The target is a thioesterase domain-containing protein from Gemmiger.

Target sequence: MQTKDQMAGEQLQRLEQESGFMTHNGIQAVYCGEDRAVVQAQVGPNALNCHGTAHGGFLFSLADNCAGLLALADGCSYVTLDASFHFLRAAKPGDMVTATATPVRRGRTVLVERVELTGPDGREMAEGTFTMYRVSSEPPARLR

Starting minibinder, 93 residues: MDYDKLAKEFMKELRKKLKKGGIKAPFSPLKKAKSSEEIDKLFRVYNQVLSDLAKKYPNDKNYDKFPKKFMKEYKKELNKAWRRADKLEKKRR

All structures and binding changes described here are computed predictions, not measurements.

Trial 1 considers M71K, which is predicted to worsen binding greatly. In the starting design, binder M71 lies on helix 4 and grazes target Q28 and M96. With lysine there, the binder cannot be placed reliably on the target. A charge may be poorly tolerated beside the nonpolar side chain of target M96.

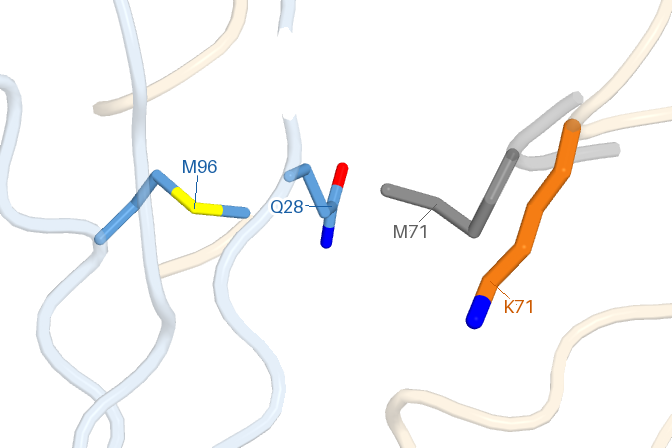
M71K overlaid on the earlier pose, with the old side chain in gray, the new one in orange and target Q28 and M96 in blue. Throughout, dashed lines are the polar contacts of just the one model drawn; a bond that most other predictions lack is treated as absent in the text.

In trial 2, F66Y is expected to make binding much weaker. Binder F66, in the loop between helices 3 and 4, rests against target Q42. Tyrosine adds only a hydroxyl, yet no dependable binding mode remains, suggesting that the site lacks room or a partner for that group.

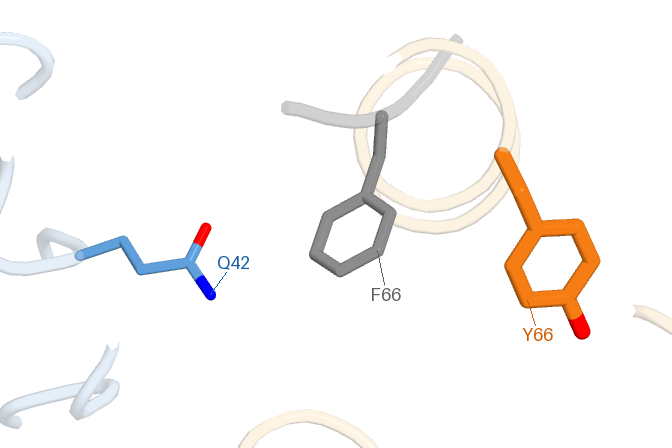
F66Y beside target Q42.

With D64K in trial 3, the binder is predicted to bind the target more readily. Neither side chain at this loop position makes a lasting target contact, so direct contacts do not explain the gain. Elsewhere, binder Y63 now meets target G44 and P93, and binder R83 meets target Q6, perhaps because the charge reversal alters how the loop sits. This variant becomes the parent, the design on which further mutations are made.

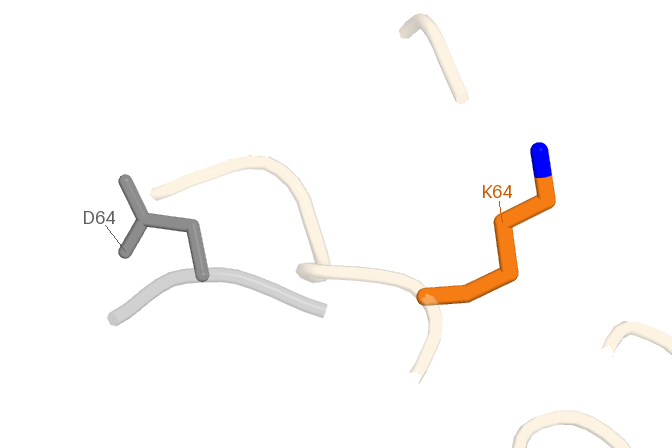
D64K, with the old binder overlaid on the new pose and no target residue near enough to draw.

Trial 4, F43K+Y63R+F66Q+N79V, amounts to a heavy loss in predicted binding. In the parent, binder F43 on helix 3 lies against target V38 and T98, while binder Y63 covers target G44, P45 and P93. Binder F66 meets target Q42, and binder N79 on helix 4 hydrogen-bonds to the target backbone at G9 and V30. The variant has no reliable placement. Losing the aromatic rings or the hydrogen-bonding amide could each contribute.

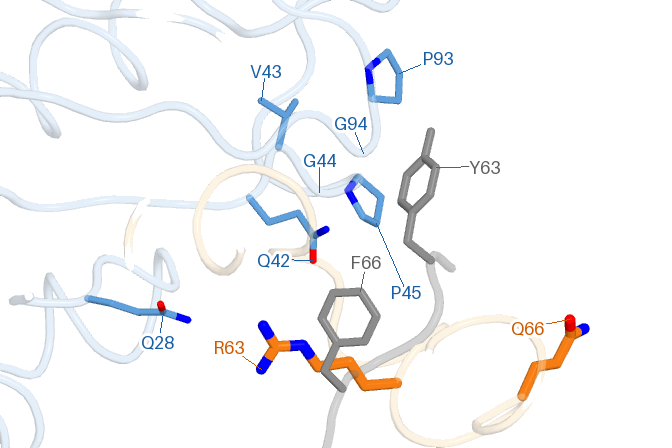
Y63R and F66Q overlaid on the parent's pose, near target Q42, G44, P45 and P93.

Trial 5 evaluates Q48K+S51T, which is modelled to bind far more weakly than the parent. On helix 3, binder K48 keeps the contact that glutamine made with target P120. Binder T51 keeps serine's contact with P120 and its hydrogen bond to the target M96 backbone, and also reaches target D95. However, binder N47 loses its hydrogen bond to target Q40, and binder A54 and Y63 leave target G94 and P93, respectively. Threonine's extra methyl may disturb a close fit, although the trial does not isolate it.

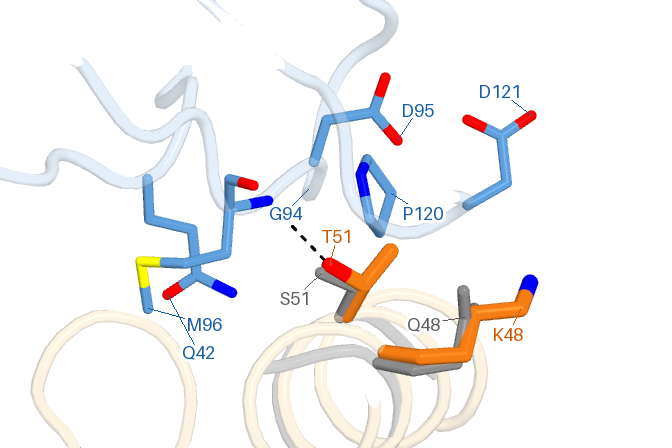
S51T and Q48K with target D95, M96 and P120.

Trial 6 introduces S36F+Q48K+K75T+W82Y, with predicted binding tighter than the parent's. Where serine had no stable contact, binder F36 on helix 3 now lies against target Y31 and R36. Binder K48 stays on target P120. On helix 4, binder T75 retains target Q28 but gives up lysine's salt bridge to target E16, and binder Y82 retains target V30 and Y31 without tryptophan's reach to R36 and V38.

Elsewhere, binder D40 gains a salt bridge to target R36, and binder F43 reaches target Q40. Binder Y63 trades its packing for a backbone hydrogen bond to target Q42. The new ring at position 36 may compensate for the smaller one at 82, but no single mutation can be credited. All four are carried forward.

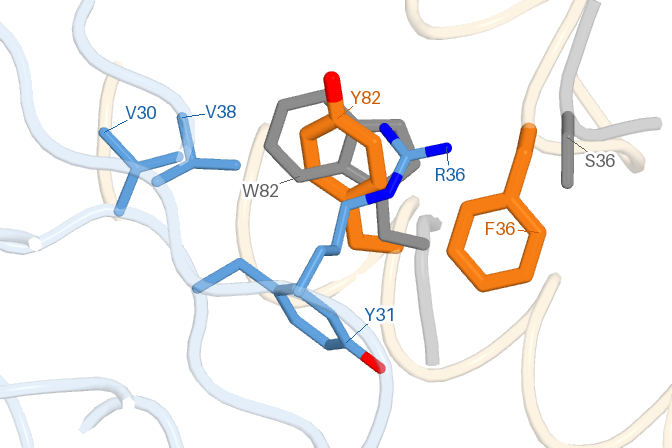
W82Y and S36F with target V30, Y31, R36 and V38.

Trial 7 considers D40Y+K64N+K65L+F66L, which sharply worsens computed binding. In the parent, binder D40 pairs with target R36, and the backbones of binder K64 and F66 hydrogen-bond to target Q42, which binder K65 only brushes. The F66 ring also rests on target Q42 and M96. No credible complex emerges for the variant, plausibly because both the charge pair and the ring are removed.

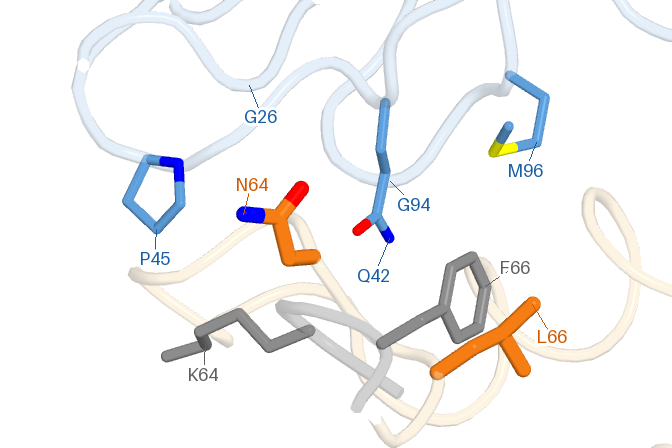
K64N and F66L overlaid on the parent's pose, near target Q42, P45 and M96.

In trial 8, there is reason to expect that F66S+T75Y+Y82F+K87Y makes binding far weaker. Serine removes the binder ring lying on target Q42 and M96, and a bulky tyrosine replaces threonine against target Q28. Binder Y82 loses its hydroxyl near target V30 and Y31, while binder K87 had only a glancing contact with target Q6. The variant's placement is too uncertain to show new contacts, though the result fits the earlier sensitivity of binder F66.

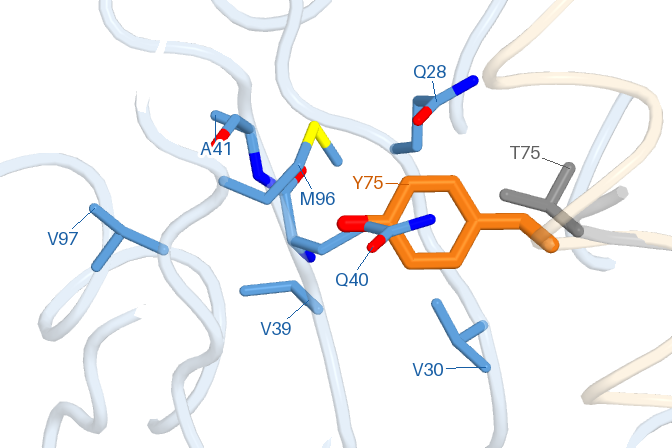
T75Y overlaid on the parent's pose, near target Q28, V30, Q40 and M96.

With K72M+N79H in trial 9, the modelled binder engages the target more readily. Binder N79 hydrogen-bonded to the target backbone at G9 and V30. H79 bonds instead to the backbone of target A29 and nestles against G9, L12 and V30. Histidine may suit this site because it combines a polar group with a flat packing surface. Binder M72 gives up lysine's contact with target Q13 and only skims Q17 and Q28.

Binder F43 also gains target V30, and binder T75 hydrogen-bonds to target Q28, while binder F36, Y82 and R83 lose packing on target R36, V30 and Q6, respectively. Both mutations enter the parent, their separate effects unresolved.

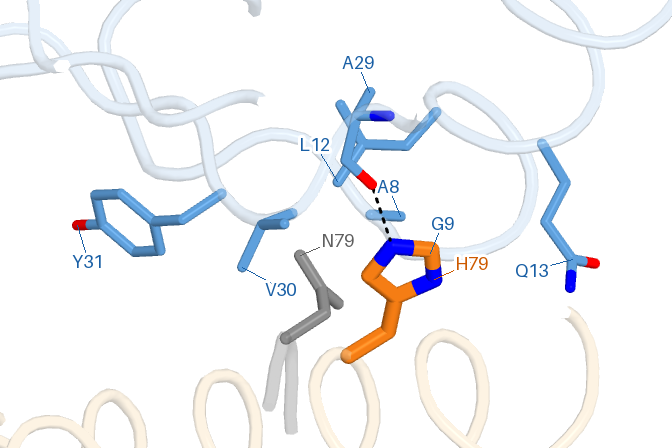
N79H among target G9, L12, A29 and V30.

Trial 10, F43L+L50Q+M71E+K90R, counts as a large loss for predicted binding. Binder F43 spans target V30, V38, Q40 and T98, whereas leucine reaches only T98. Binder Q50 puts a polar group where leucine met target M96. Binder E71 hydrogen-bonds to target Q28 but loses methionine's contact with M96, and the salt bridge from binder position 90 moves from target D5 to E34. The binder shifts, and its N47 loses the hydrogen bond to target Q40. Reduced nonpolar coverage of the target's strands is a plausible cause.

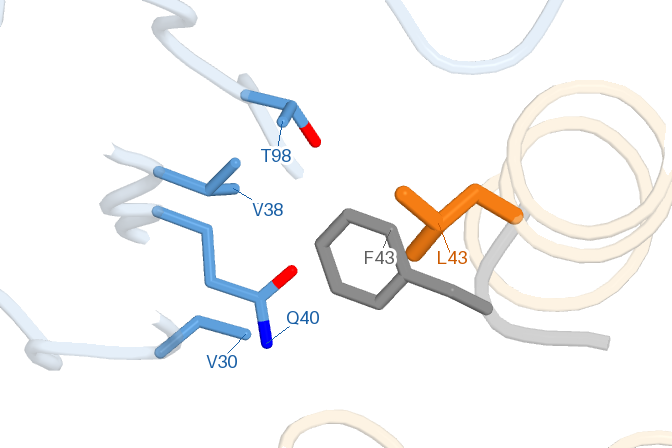
F43L with target V30, V38, Q40 and T98.

Trial 11 evaluates I39V+F43M+T75F+H79S, which is computed to bind much more weakly than the parent. Binder position 39 has no persistent target contact in either form, and binder M43, like leucine, keeps only target T98. Binder F75 touches target Q28 but cannot supply threonine's hydrogen bond, and the bond from the binder M71 backbone to Q28 also disappears. Binder S79 bonds to the target V30 backbone but lacks histidine's packing. New contacts from binder F36 and Y82 apparently do not offset these losses.

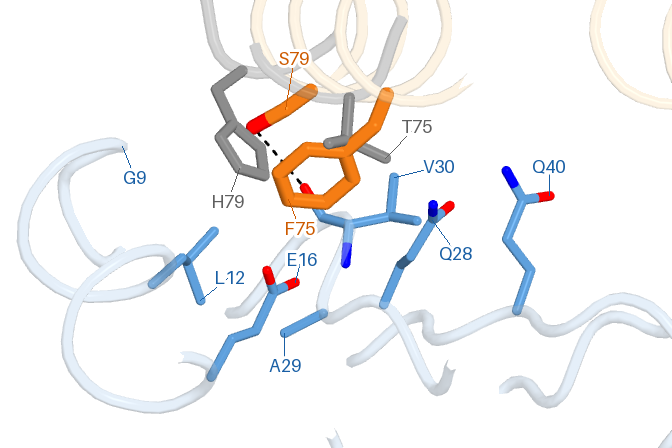
H79S and T75F with target G9, L12, Q28, A29 and V30.

Trial 12 introduces F66Y into the current parent, and predicted binding is far looser. Binder F66 now lies against target M96 as well as Q42, and tyrosine again leaves the binder without a dependable placement. The same result in two backgrounds suggests that this site does not accommodate the added hydroxyl.

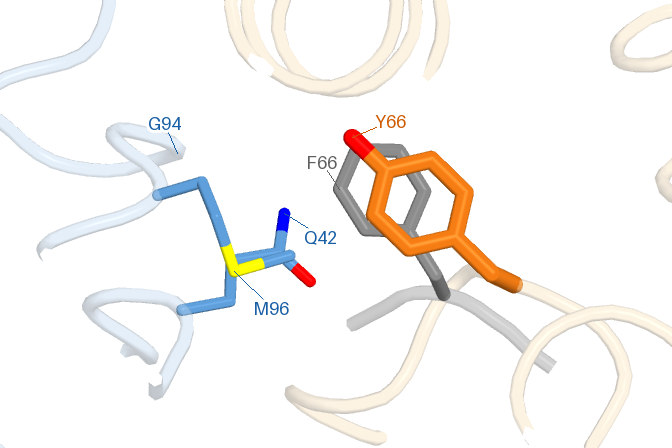
F66Y with target Q42, G94 and M96.

Trial 13 considers K64D+M71R+M72K+Y74I, which is predicted to worsen binding severely. Restoring aspartate at binder position 64 is accompanied by loss of its backbone hydrogen bond to target Q42. Binder R71 packs against target Q28 and M96 but lacks the parent's backbone bond to Q28. Binder positions 72 and 74 make marginal contact at most, before and after. Hydrogen bonds from binder N47 to target Q40 and from binder Y63 to target Q42 also vanish. The outcome agrees with trials 1 and 3, which disfavor a positive charge at binder position 71 and aspartate at 64.

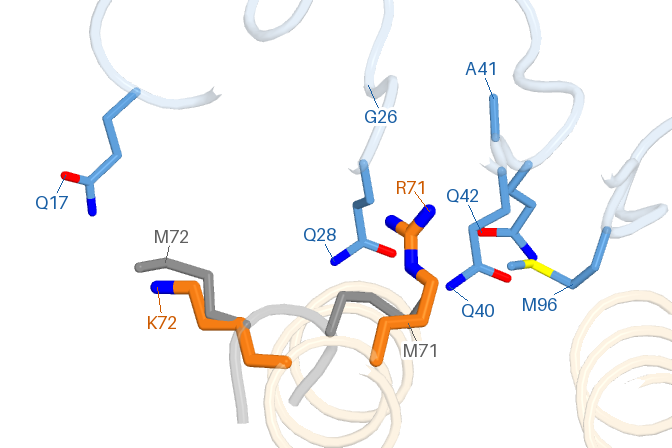
M71R and M72K with target Q17, Q28, Q40 and M96.

In trial 14, N47V+K48M+F66S+M71Y is expected to make binding much weaker. Binder N47 hydrogen-bonds to target Q40 and T98, which a valine side chain cannot do, and binder K48 rests on target P120. Binder N47, F66 and M71 all touch target M96, so much of its surroundings changes at once. No trustworthy arrangement of the complex results, and the individual effects cannot be separated.

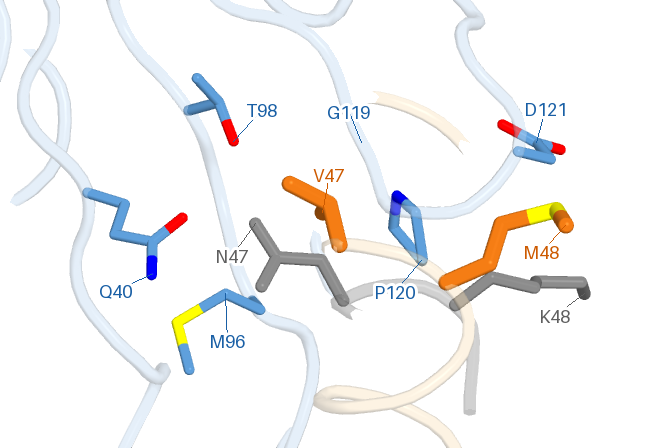
N47V and K48M with target Q40, M96, T98 and P120.

With K48T+Y63T+K64Y+R83N in trial 15, the binder is predicted to bind less readily. Binder T48 exchanges packing on target P120 for a hydrogen bond to the target D121 backbone. Binder T63 and Y64 only graze the target, losing the backbone hydrogen bonds these positions made to target Q42, and binder position 83 remains peripheral. A looser hold by the loop may explain the decline.

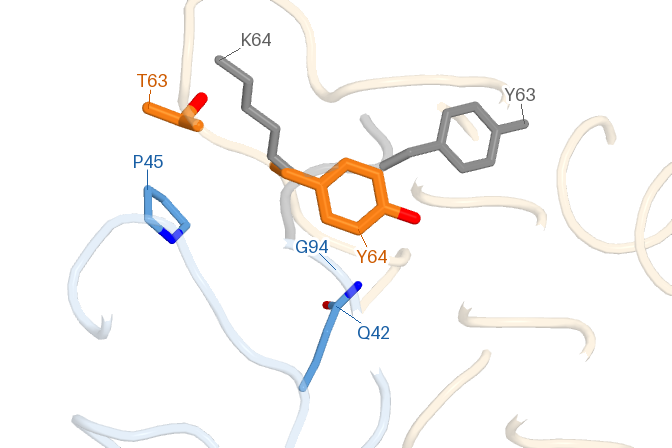
K64Y and Y63T with target Q42, P45 and G94.

Trial 16, F43L+M72K, represents a large loss in modelled binding. Binder L43 again retains only target T98, and binder K72 loses methionine's faint contacts with target Q17 and Q28. The binder shifts, and the backbones of its Y63 and F66 no longer bond to target Q42. Because position 72 makes so little contact, loss of the ring is the likelier cause, though it is not tested alone.

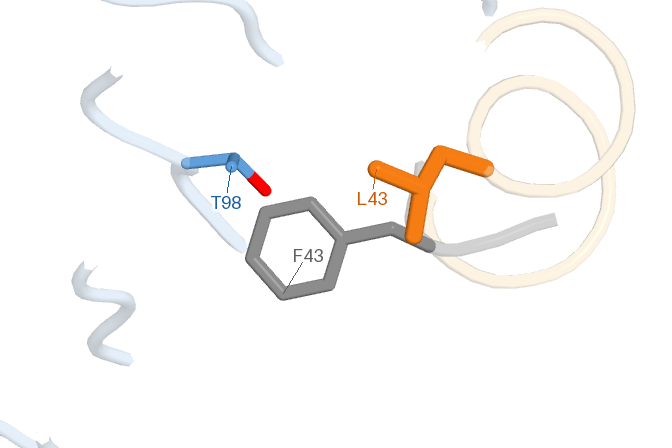
F43L near target T98, with the old binder overlaid on the new pose.

The best design is the trial 9 variant, which carries S36F+Q48K+D64K+K72M+K75T+N79H+W82Y. It is predicted to bind far better than the starting design, with a confidently modelled interface.

Final sequence: MDYDKLAKEFMKELRKKLKKGGIKAPFSPLKKAKSFEEIDKLFRVYNKVLSDLAKKYPNDKNYKKFPKKFMMEYTKELHKAYRRADKLEKKRR

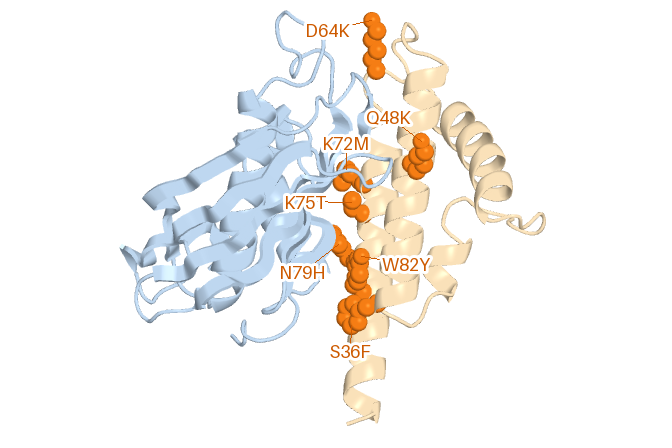
The final complex, with the target in pale blue, the binder in pale orange and side chains that differ from the start as orange spheres.

The predictions favor a binder that covers the target's strands with nonpolar side chains and hydrogen-bonds to their glutamines. Binder F66, against target Q42 and M96, and binder M71, against target M96, have the most direct support. Binder F43 spans target V30, V38, Q40 and T98, and every variant replacing it fares far worse, although each carries other mutations. The favored polar contacts are the amide of binder N47 with target Q40 and T98, the small hydroxyl side chains of binder S51 and T75 with the target M96 backbone and Q28, respectively, and the binder's loop backbone with target Q42. In that loop, lysine is preferred to aspartate at position 64.

With support only from combined mutations, the predictions also favor binder H79 against target G9, L12 and V30, aromatic binder residues 36 and 82 beside target Y31, and acidic binder D40 opposite target R36. They argue against a charge at binder position 71, a nonaromatic residue at 43, added bulk at 51 or bulky aromatics at 75, and even one extra hydroxyl at 66.